A tyrosine sits in the middle of this helical site on the eukaryotic FAM136A-like protein, between a hydrophobic patch and a stretch of polar and charged side chains. The starting design, a 76-residue minibinder, laid its second helix across that tyrosine, with its first helix alongside. All structures and binding changes here are computational predictions, not experimental observations.

Target: MSEQELGIKLQNMFKSIYEAADIKYIRPIKRDMFRCLNDCLDDKNTTKQVEKCSDVCGATVQKAMHIVQEEINGFQGRIDRCLMDCQDDVRNERDENKARLQFEGCANKCLNQFVPMVPEVTKSLCDRLDKIKKERNIR

Starting binder: MSFEELERKFNKIRKEAYELAKKSGGKIPPLKLLIMMYKAMPEAYGEAMFFGEEEVEKKLEQVKESVKEFLERRRR

Predicted structure:
Amino acid sequence: MSEQELGIKLQNMFKSIYEAADIKYIRPIKRDMFRCLNDCLDDKNTTKQVEKCSDVCGATVQKAMHIVQEEINGFQGRIDRCLMDCQDDVRNERDENKARLQFEGCANKCLNQFVPMVPEVTKSLCDRLDKIKKERNIR
Amino acid sequence: MSFEELERKFNKIRKEAYELAKKSGGKIPPLKLLIMMYKAMPEAYGEAMFFGEEEVEKKLEQVKESVKEFLERRRR
Repeated sequence: MSEQELGIKLQNMFKSIYEAADIKYIRPIKRDMFRCLNDCLDDKNTTKQVEKCSDVCGATVQKAMHIVQEEINGFQGRIDRCLMDCQDDVRNERDENKARLQFEGCANKCLNQFVPMVPEVTKSLCDRLDKIKKERNIR
Repeated sequence: MSFEELERKFNKIRKEAYELAKKSGGKIPPLKLLIMMYKAMPEAYGEAMFFGEEEVEKKLEQVKESVKEFLERRRR
């Protein structure tokens, strides 16, 4: 597997996780924030009241963003450790072409280990987003 | 920015980085470029999900600059 093919495979793994969360969870949560902000702009509110009201409208979006970052960083950290081990395994190879081929083989084994885990990470992410969506009664 | 549009832009950056590394004689293993691009990619998707197009473009430009700096450093 070439370096470019490895990069595409890594990209597709993360793309699928983000896509699973987008429409069903992130968009409704963001929509709720905008509805909240719209309500803050009631003509009866003073400028200071609008500011205070607006400051709390983003809380659920911030929670969602933290959850996404935490799940992605955790998964990425596991993959990163495996790839760095591959890099370390070839650090003493003086033939640059041989080192590249050895790394690509090692990296391919790493990705084959983590590709099957994408559904589990996706489920964990979506379950956590679903929980905050339900706690805020967001449809 | 759609995930499809982001993917196309990121693939362009990766392709250009590979070509630049190839022209520099390949003294730095391509694996470091793979790792740099791999680490930046989830962050760019996150920016696209939560923020606007301006923030996504800013992140992509940062990735381009990081790649250029890395490749220039290895030539010294």

Each mutant was made from, and compared with, the best design so far, called the reference.

## Mutant 1: M49H

Binder M49, on helix 2, lay against target Y18, A21, D22 and I26 and had a backbone hydrogen bond with K30. Built from the starting design, M49H was predicted to be a far weaker binder. No reliable complex emerged, perhaps because a rigid, polar ring could not fit where flexible methionine had.

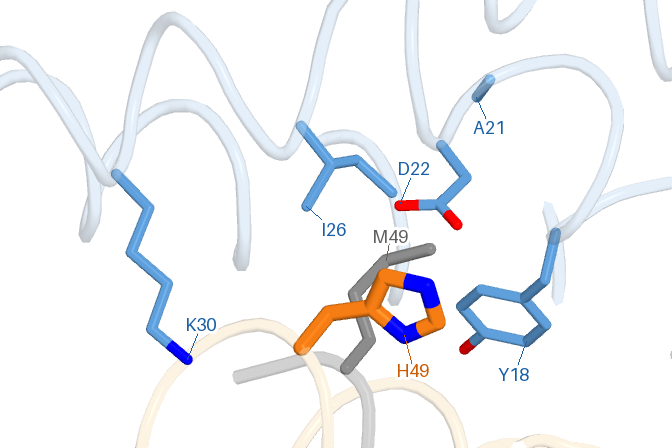
M49H beside target Y18, A21, D22, I26 and K30, with the old side chain gray, the new one orange and target residues blue. In every panel, a dashed line is a polar contact in that particular model; only those that persist from model to model count as bonds in the text.

## Mutant 2: G46F

Binder G46, on helix 2, only grazed target Y18. The G46F variant was expected to bind more tightly, and became the reference. The new ring reached target Y18, M65, V68 and Q69, probably filling a largely hydrophobic space that glycine had left empty. Binder R14 also picked up target Q4.

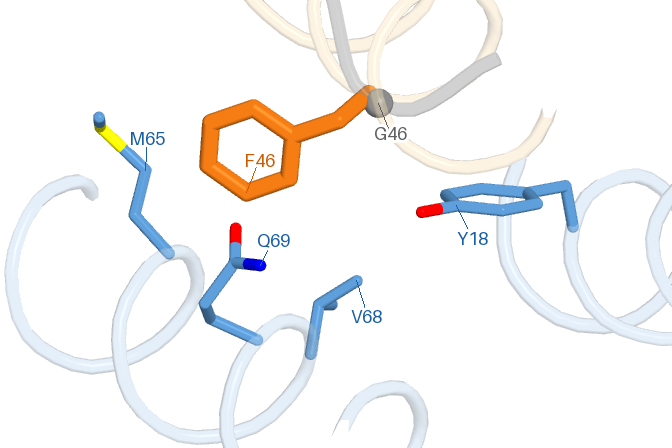
G46F with target Y18, M65, V68 and Q69.

## Mutant 3: Y45K

Binder Y45, on helix 2, rested on target K15 and Y18. Y45K was one to drop, with far worse predicted binding. The binder could not be placed with confidence. Likely causes were the loss of aromatic packing and a new positive charge beside target K15.

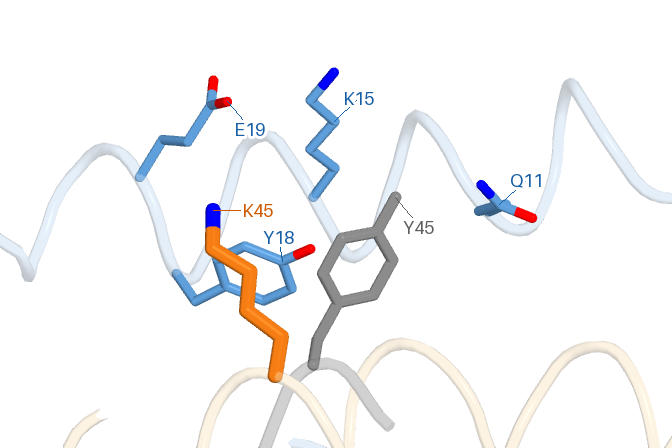
Y45K with target Q11, K15, Y18 and E19.

## Mutant 4: N11D

Binder N11, on helix 1, hydrogen-bonded to target Q11. The N11D variant was modelled as neither stronger nor weaker, and was not kept. Aspartate only brushed target Q11, and binder F50 lost target V61, suggesting that neither the bond nor that contact mattered much.

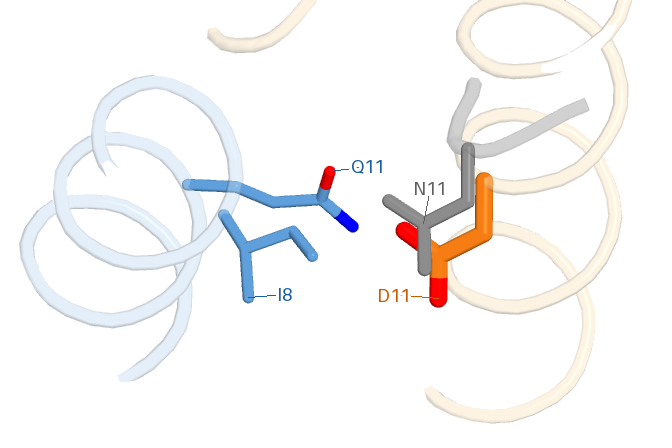
N11D near target I8 and Q11.

## Mutant 5: F10N

Binder F10, on helix 1, made only glancing contact with target Q11. F10N was expected to bind less tightly than the reference, and was discarded. Asparagine hydrogen-bonded to target Q11 and binder Y45 gained target F14, while binder R14 lost target Q4. These contacts do not readily explain the decline; the ring may have supported the binder's own fold.

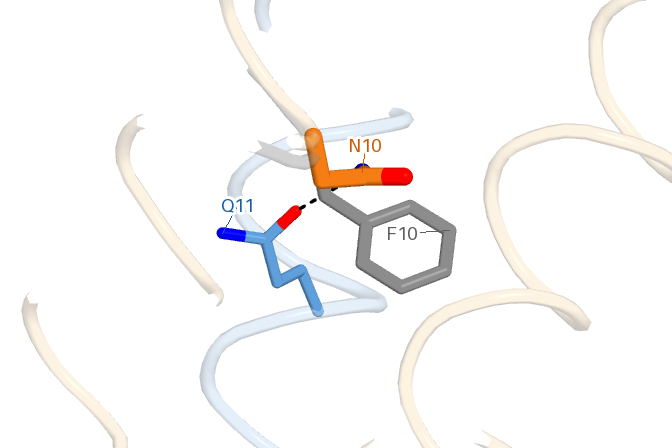
F10N next to target Q11.

## Mutant 6: F10A, L31Y, Y45F, F50D

Binder F10 grazed target Q11. On helix 2, L31 met target Q87 and F103, Y45 met target K15 and Y18, and F50 covered target I26, V61, A64, M65 and V68. This mutant was a drop, computed to bind far worse.

A10 and F45 kept the old contacts, and Y31 added target V90. D50 formed a salt bridge with target K30 but retained only M65 of the hydrophobic patch. Uncovering that patch is a plausible cause, though the swap was not tested alone.

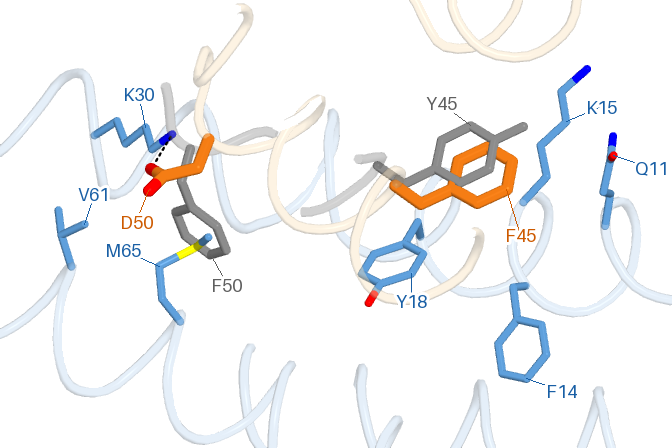
F50D and Y45F with target K15, Y18, K30, V61 and M65.

## Mutant 7: E7Y

Binder E7, on helix 1, lay against target K15 and formed a salt bridge with it. E7Y came out as a far weaker binder in the prediction, so the reference stayed. There was no dependable bound structure. Removing the charge while adding a bulky ring may have been too much for this polar spot.

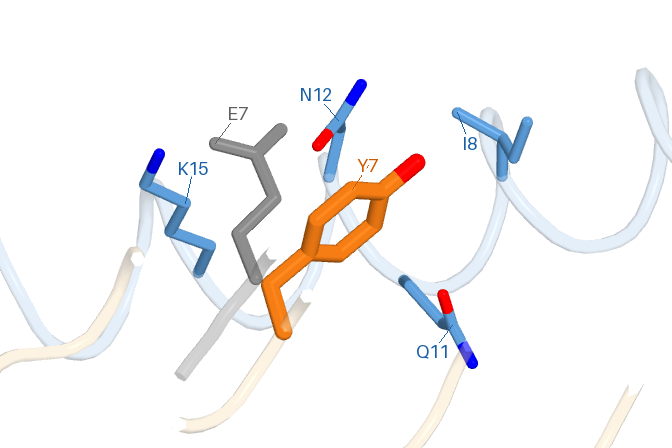
E7Y among target I8, Q11, N12 and K15.

## Mutant 8: E4D, L31V, Y38S, F46L

Binder E4, on helix 1, sat near the like-charged target E19, and L31 touched target Q87 and F103. Y38, on helix 2, contacted target L10, F14, Q76, I79 and D80, while F46 met target Y18, M65, V68 and Q69. The combination was expected to bind about as well as the reference, and was not adopted.

D4 gained a salt bridge to target K15, and V31 kept its partners. S38 lost the ring's packing but still hydrogen-bonded to target Q76 and D80, and L46 held only target V68 and Q69. Gains and losses may have cancelled.

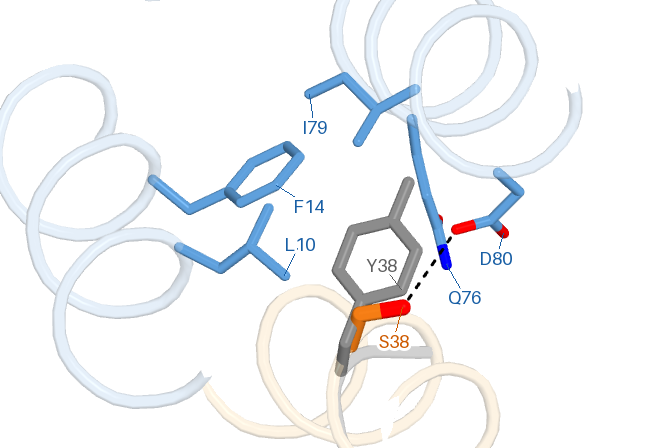
Y38S with target L10, F14, Q76, I79 and D80.

## Mutant 9: F50Y

Binder F50 sat on the patch formed by target I26, V61, A64, M65 and V68. F50Y was a reject, with far poorer predicted binding and no trustworthy complex. Tyrosine adds only a hydroxyl, so the patch probably offered it either no room or no polar partner.

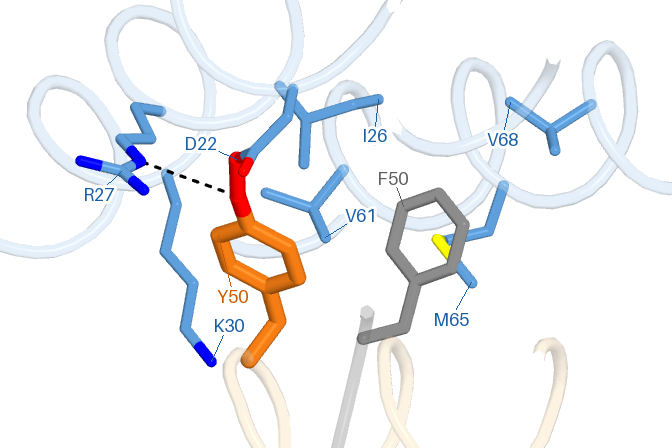
F50Y with target I26, K30, V61, M65 and V68.

## Mutant 10: P42N

Binder P42, within helix 2, touched target F14 and had a backbone hydrogen bond with target Y18. P42N was predicted to be the stronger binder, and became the reference, carrying G46F with it.

Asparagine kept those interactions, added packing against target Y18 and I72, and hydrogen-bonded to target Q76. That polar partner probably helped, as might removing a proline from a helix. Nearby, binder Y38 lost target I79 and binder F46 lost target Y18.

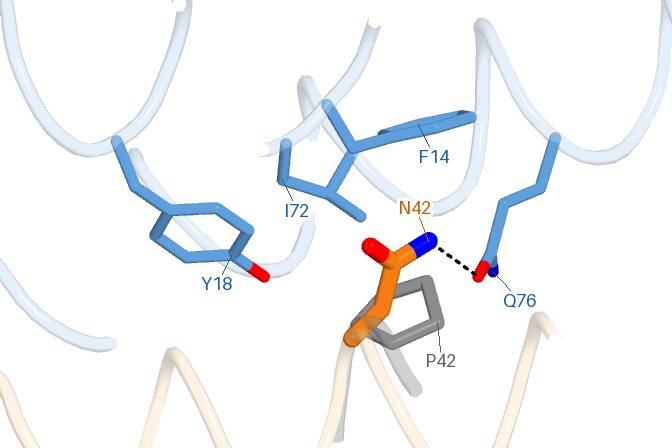
P42N with target F14, Y18, I72 and Q76.

## Mutant 11: E7K, N11V, K39V, F46Y

Binder E7 and K39 (helix 2) formed salt bridges with target K15 and D80, respectively. N11 bonded to target Q11, and F46 lay on target M65, V68 and Q69. The mutant was expected to bind far less tightly, and was set aside.

No convincing arrangement was found. The swaps removed salt-bridge partners, put lysine near target K15 and brought a hydroxyl to a greasy surface, but none can be singled out.

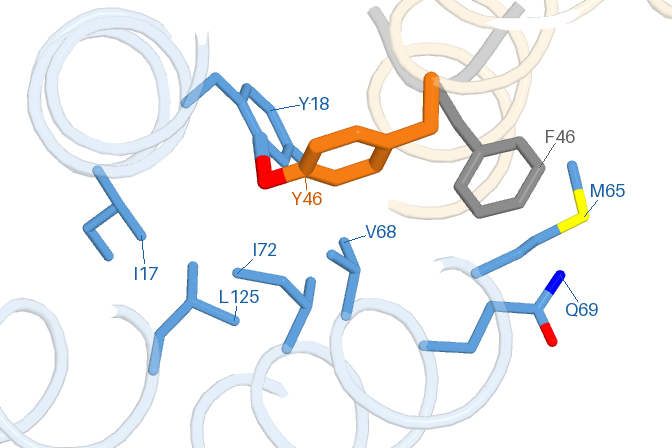
F46Y with target Y18, M65, V68, Q69 and I72.

## Mutant 12: F10M, L31A, Y45F, E55A

Binder F10 skimmed target Q11, L31 touched target L83, M84, Q87 and F103, and Y45 touched target Q11, K15 and Y18. E55, on helix 3, had no lasting target contact. The prediction was no gain, no loss, and the reference stood.

M10 and A55 changed little, and F45 lost target Q11. A31 gave up target L83 but gained a backbone hydrogen bond with Q87. Binder L34 and I35 now reached target L83, possibly compensating.

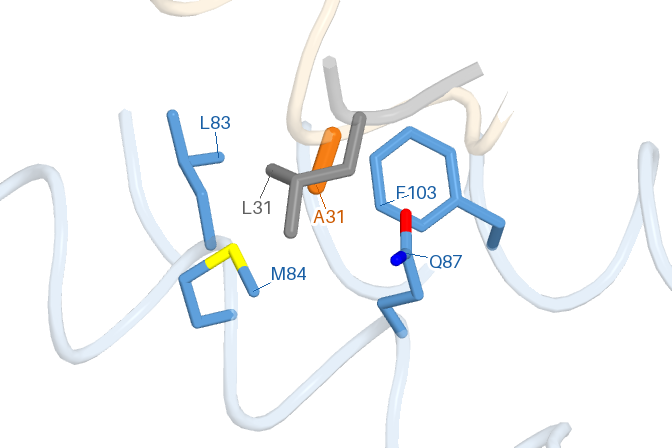
L31A with target L83, M84, Q87 and F103.

## Mutant 13: Y45F

Binder Y45 leaned on target Q11, K15 and Y18. Made alone, Y45F was computed to be neither stronger nor weaker, and the reference was unchanged. Phenylalanine touched the same residues, so the hydroxyl appeared dispensable.

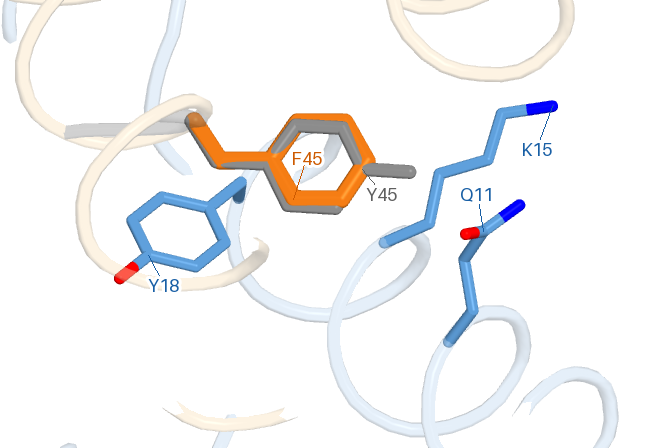
Y45F against target Q11, K15 and Y18.

## Mutant 14: N42I

Binder N42 nestled among target F14, Y18 and I72 and hydrogen-bonded to Q76. N42I was expected to bind far less tightly, and was dropped. It gave no reliable complex. Proline had also lacked the bond to target Q76, so isoleucine's branched bulk was probably part of the problem.

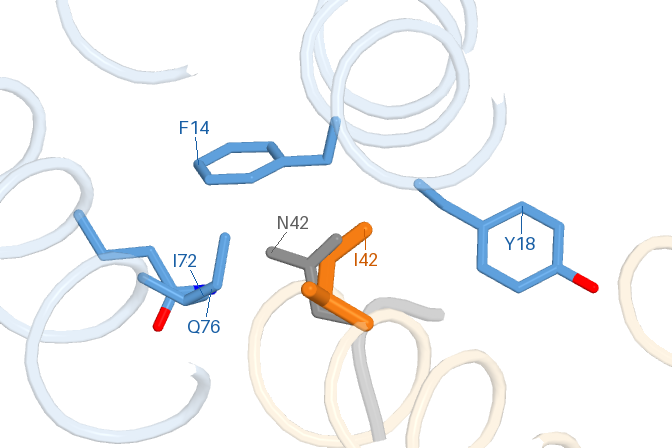
N42I with target F14, Y18, I72 and Q76.

## Mutant 15: E65K

Binder E65, on helix 3, made no persistent contact with the target. E65K brought no predicted gain or loss, and was not kept. Lysine also stayed clear of the target, which likely explains why reversing the charge did so little.

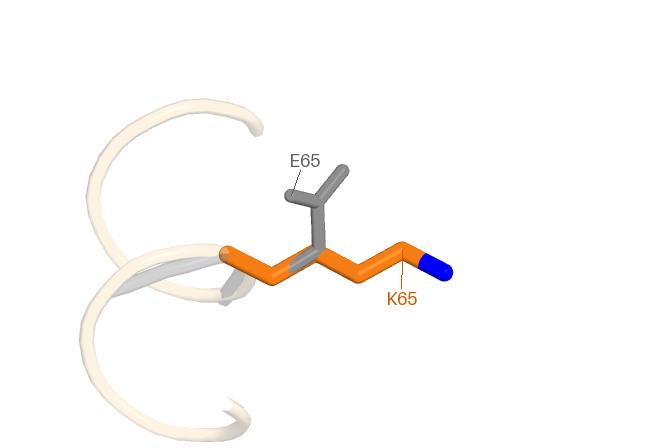
E65K, with no target residue near enough to draw.

## Mutant 16: E7N, Y38S, M41F, Y45F

Binder E7 paired with target K15, and Y38 spanned target L10, F14, Q76 and D80. M41, on helix 2, touched target Q11, and Y45 met target Q11, K15 and Y18. This mutant was modelled as about equal to the reference, which stayed.

N7 traded the salt bridge for hydrogen bonds to target Q11 and N12, while binder E4 took over pairing with target K15. S38 kept target L10 and Q76, F41 added target F14 and K15, and F45 lost target Q11. Binder K39 lost its bridge to target D80. The larger residue at 41 may have offset the smaller one at 38.

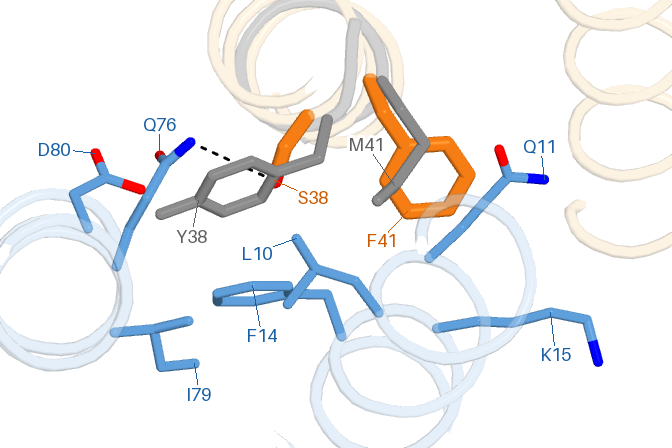
Y38S and M41F with target L10, Q11, F14, K15, Q76 and D80.

## Mutant 17: E4D, E7S, L31A, Y45F

Binder E4 had no steady partner in the reference, and E7 paired with target K15. L31 touched target L83, M84, Q87 and F103, and Y45 touched target Q11, K15 and Y18. The variant was expected to bind more tightly, and all its swaps joined the reference.

D4 now bridged to target K15, despite the nearby target E19. S7 and A31 made backbone hydrogen bonds with target Q11 and Q87, respectively, and F45 kept its partners. Binder F3, P30 and L34 gained target K15, Q87 and L83, in that order. Shorter side chains may have let the helices settle closer. Y45F alone had been neutral, and no single swap can take the credit.

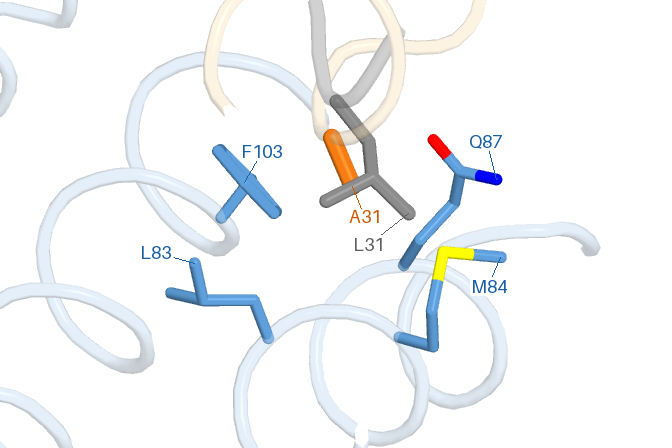
L31A beside target L83, M84, Q87 and F103.

## Mutant 18: K39R

Binder K39 formed a salt bridge with target D80. K39R was a wash in predicted binding, and was left out. Arginine preserved the bridge and also touched target Q76, suggesting that either positive side chain served.

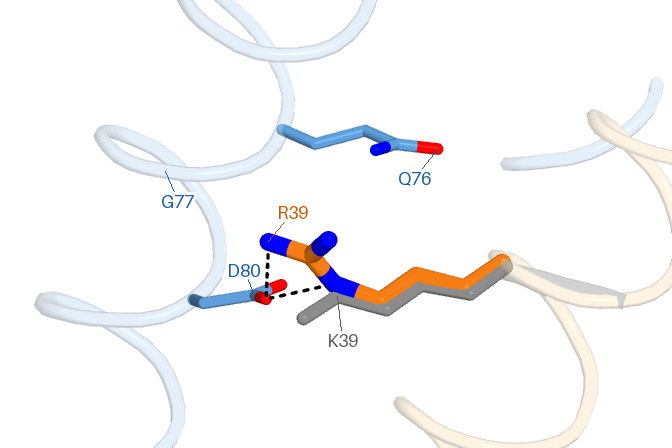
K39R with target Q76, G77 and D80.

## Mutant 19: F45I

Binder F45 lay across target Q11, K15 and Y18. Built from the reference, F45I was predicted to be the weaker binder, and was not kept. Isoleucine reached only target Y18, probably because it lacked the ring's length and flat face.

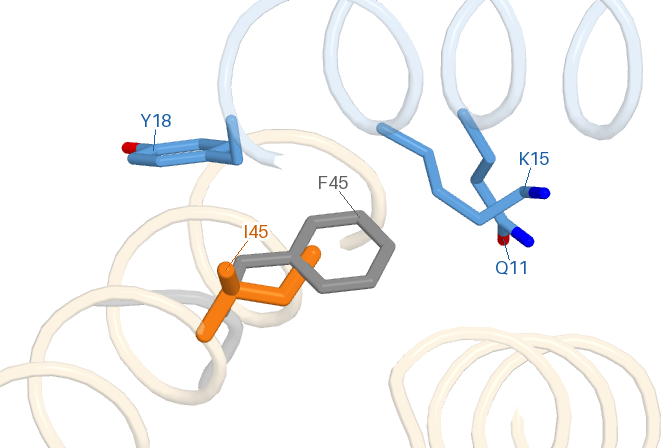
F45I with target Q11, K15 and Y18.

## What the target wants

The best design was mutant 17, carrying E4D, E7S, L31A, P42N, Y45F and G46F. It was predicted to bind far better than the start.

Final binder: MSFDELSRKFNKIRKEAYELAKKSGGKIPPAKLLIMMYKAMNEAFFEAMFFGEEEVEKKLEQVKESVKEFLERRRR

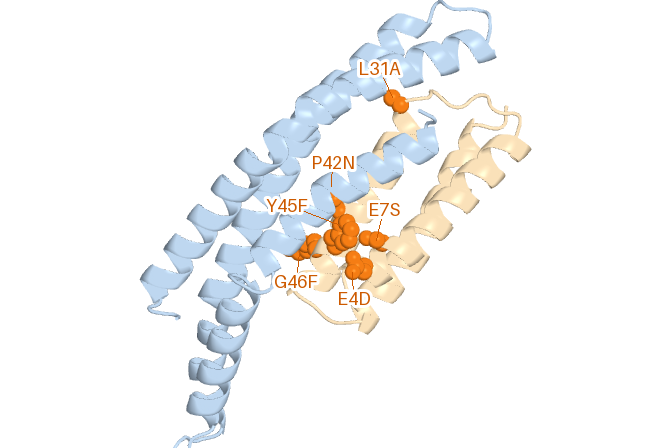
The final complex, with the target pale blue, the binder pale orange and side chains that differ from the start as orange spheres.

The predictions favor an interface carried by binder helix 2. They call for phenylalanines at 46 and 50 over the hydrophobic patch around target M65 and V68, methionine at 49, and phenylalanine or tyrosine at 45 against target K15 and Y18. At 42 they favor asparagine, which is compact and can bond to target Q76.

On helix 1, the favored designs offered target K15 an acidic partner from position 4 or 7 and kept a hydrophobic residue at 10. There was more freedom elsewhere: lysine or arginine served at 39, smaller residues at 31 and 38 were tolerated alongside other swaps, and the helix 3 positions tried stayed off the interface.

The predictions argue against histidine at binder position 49, tyrosine or probably a charge at 50, lysine or isoleucine at 45, isoleucine at 42, tyrosine at 7 and asparagine at 10.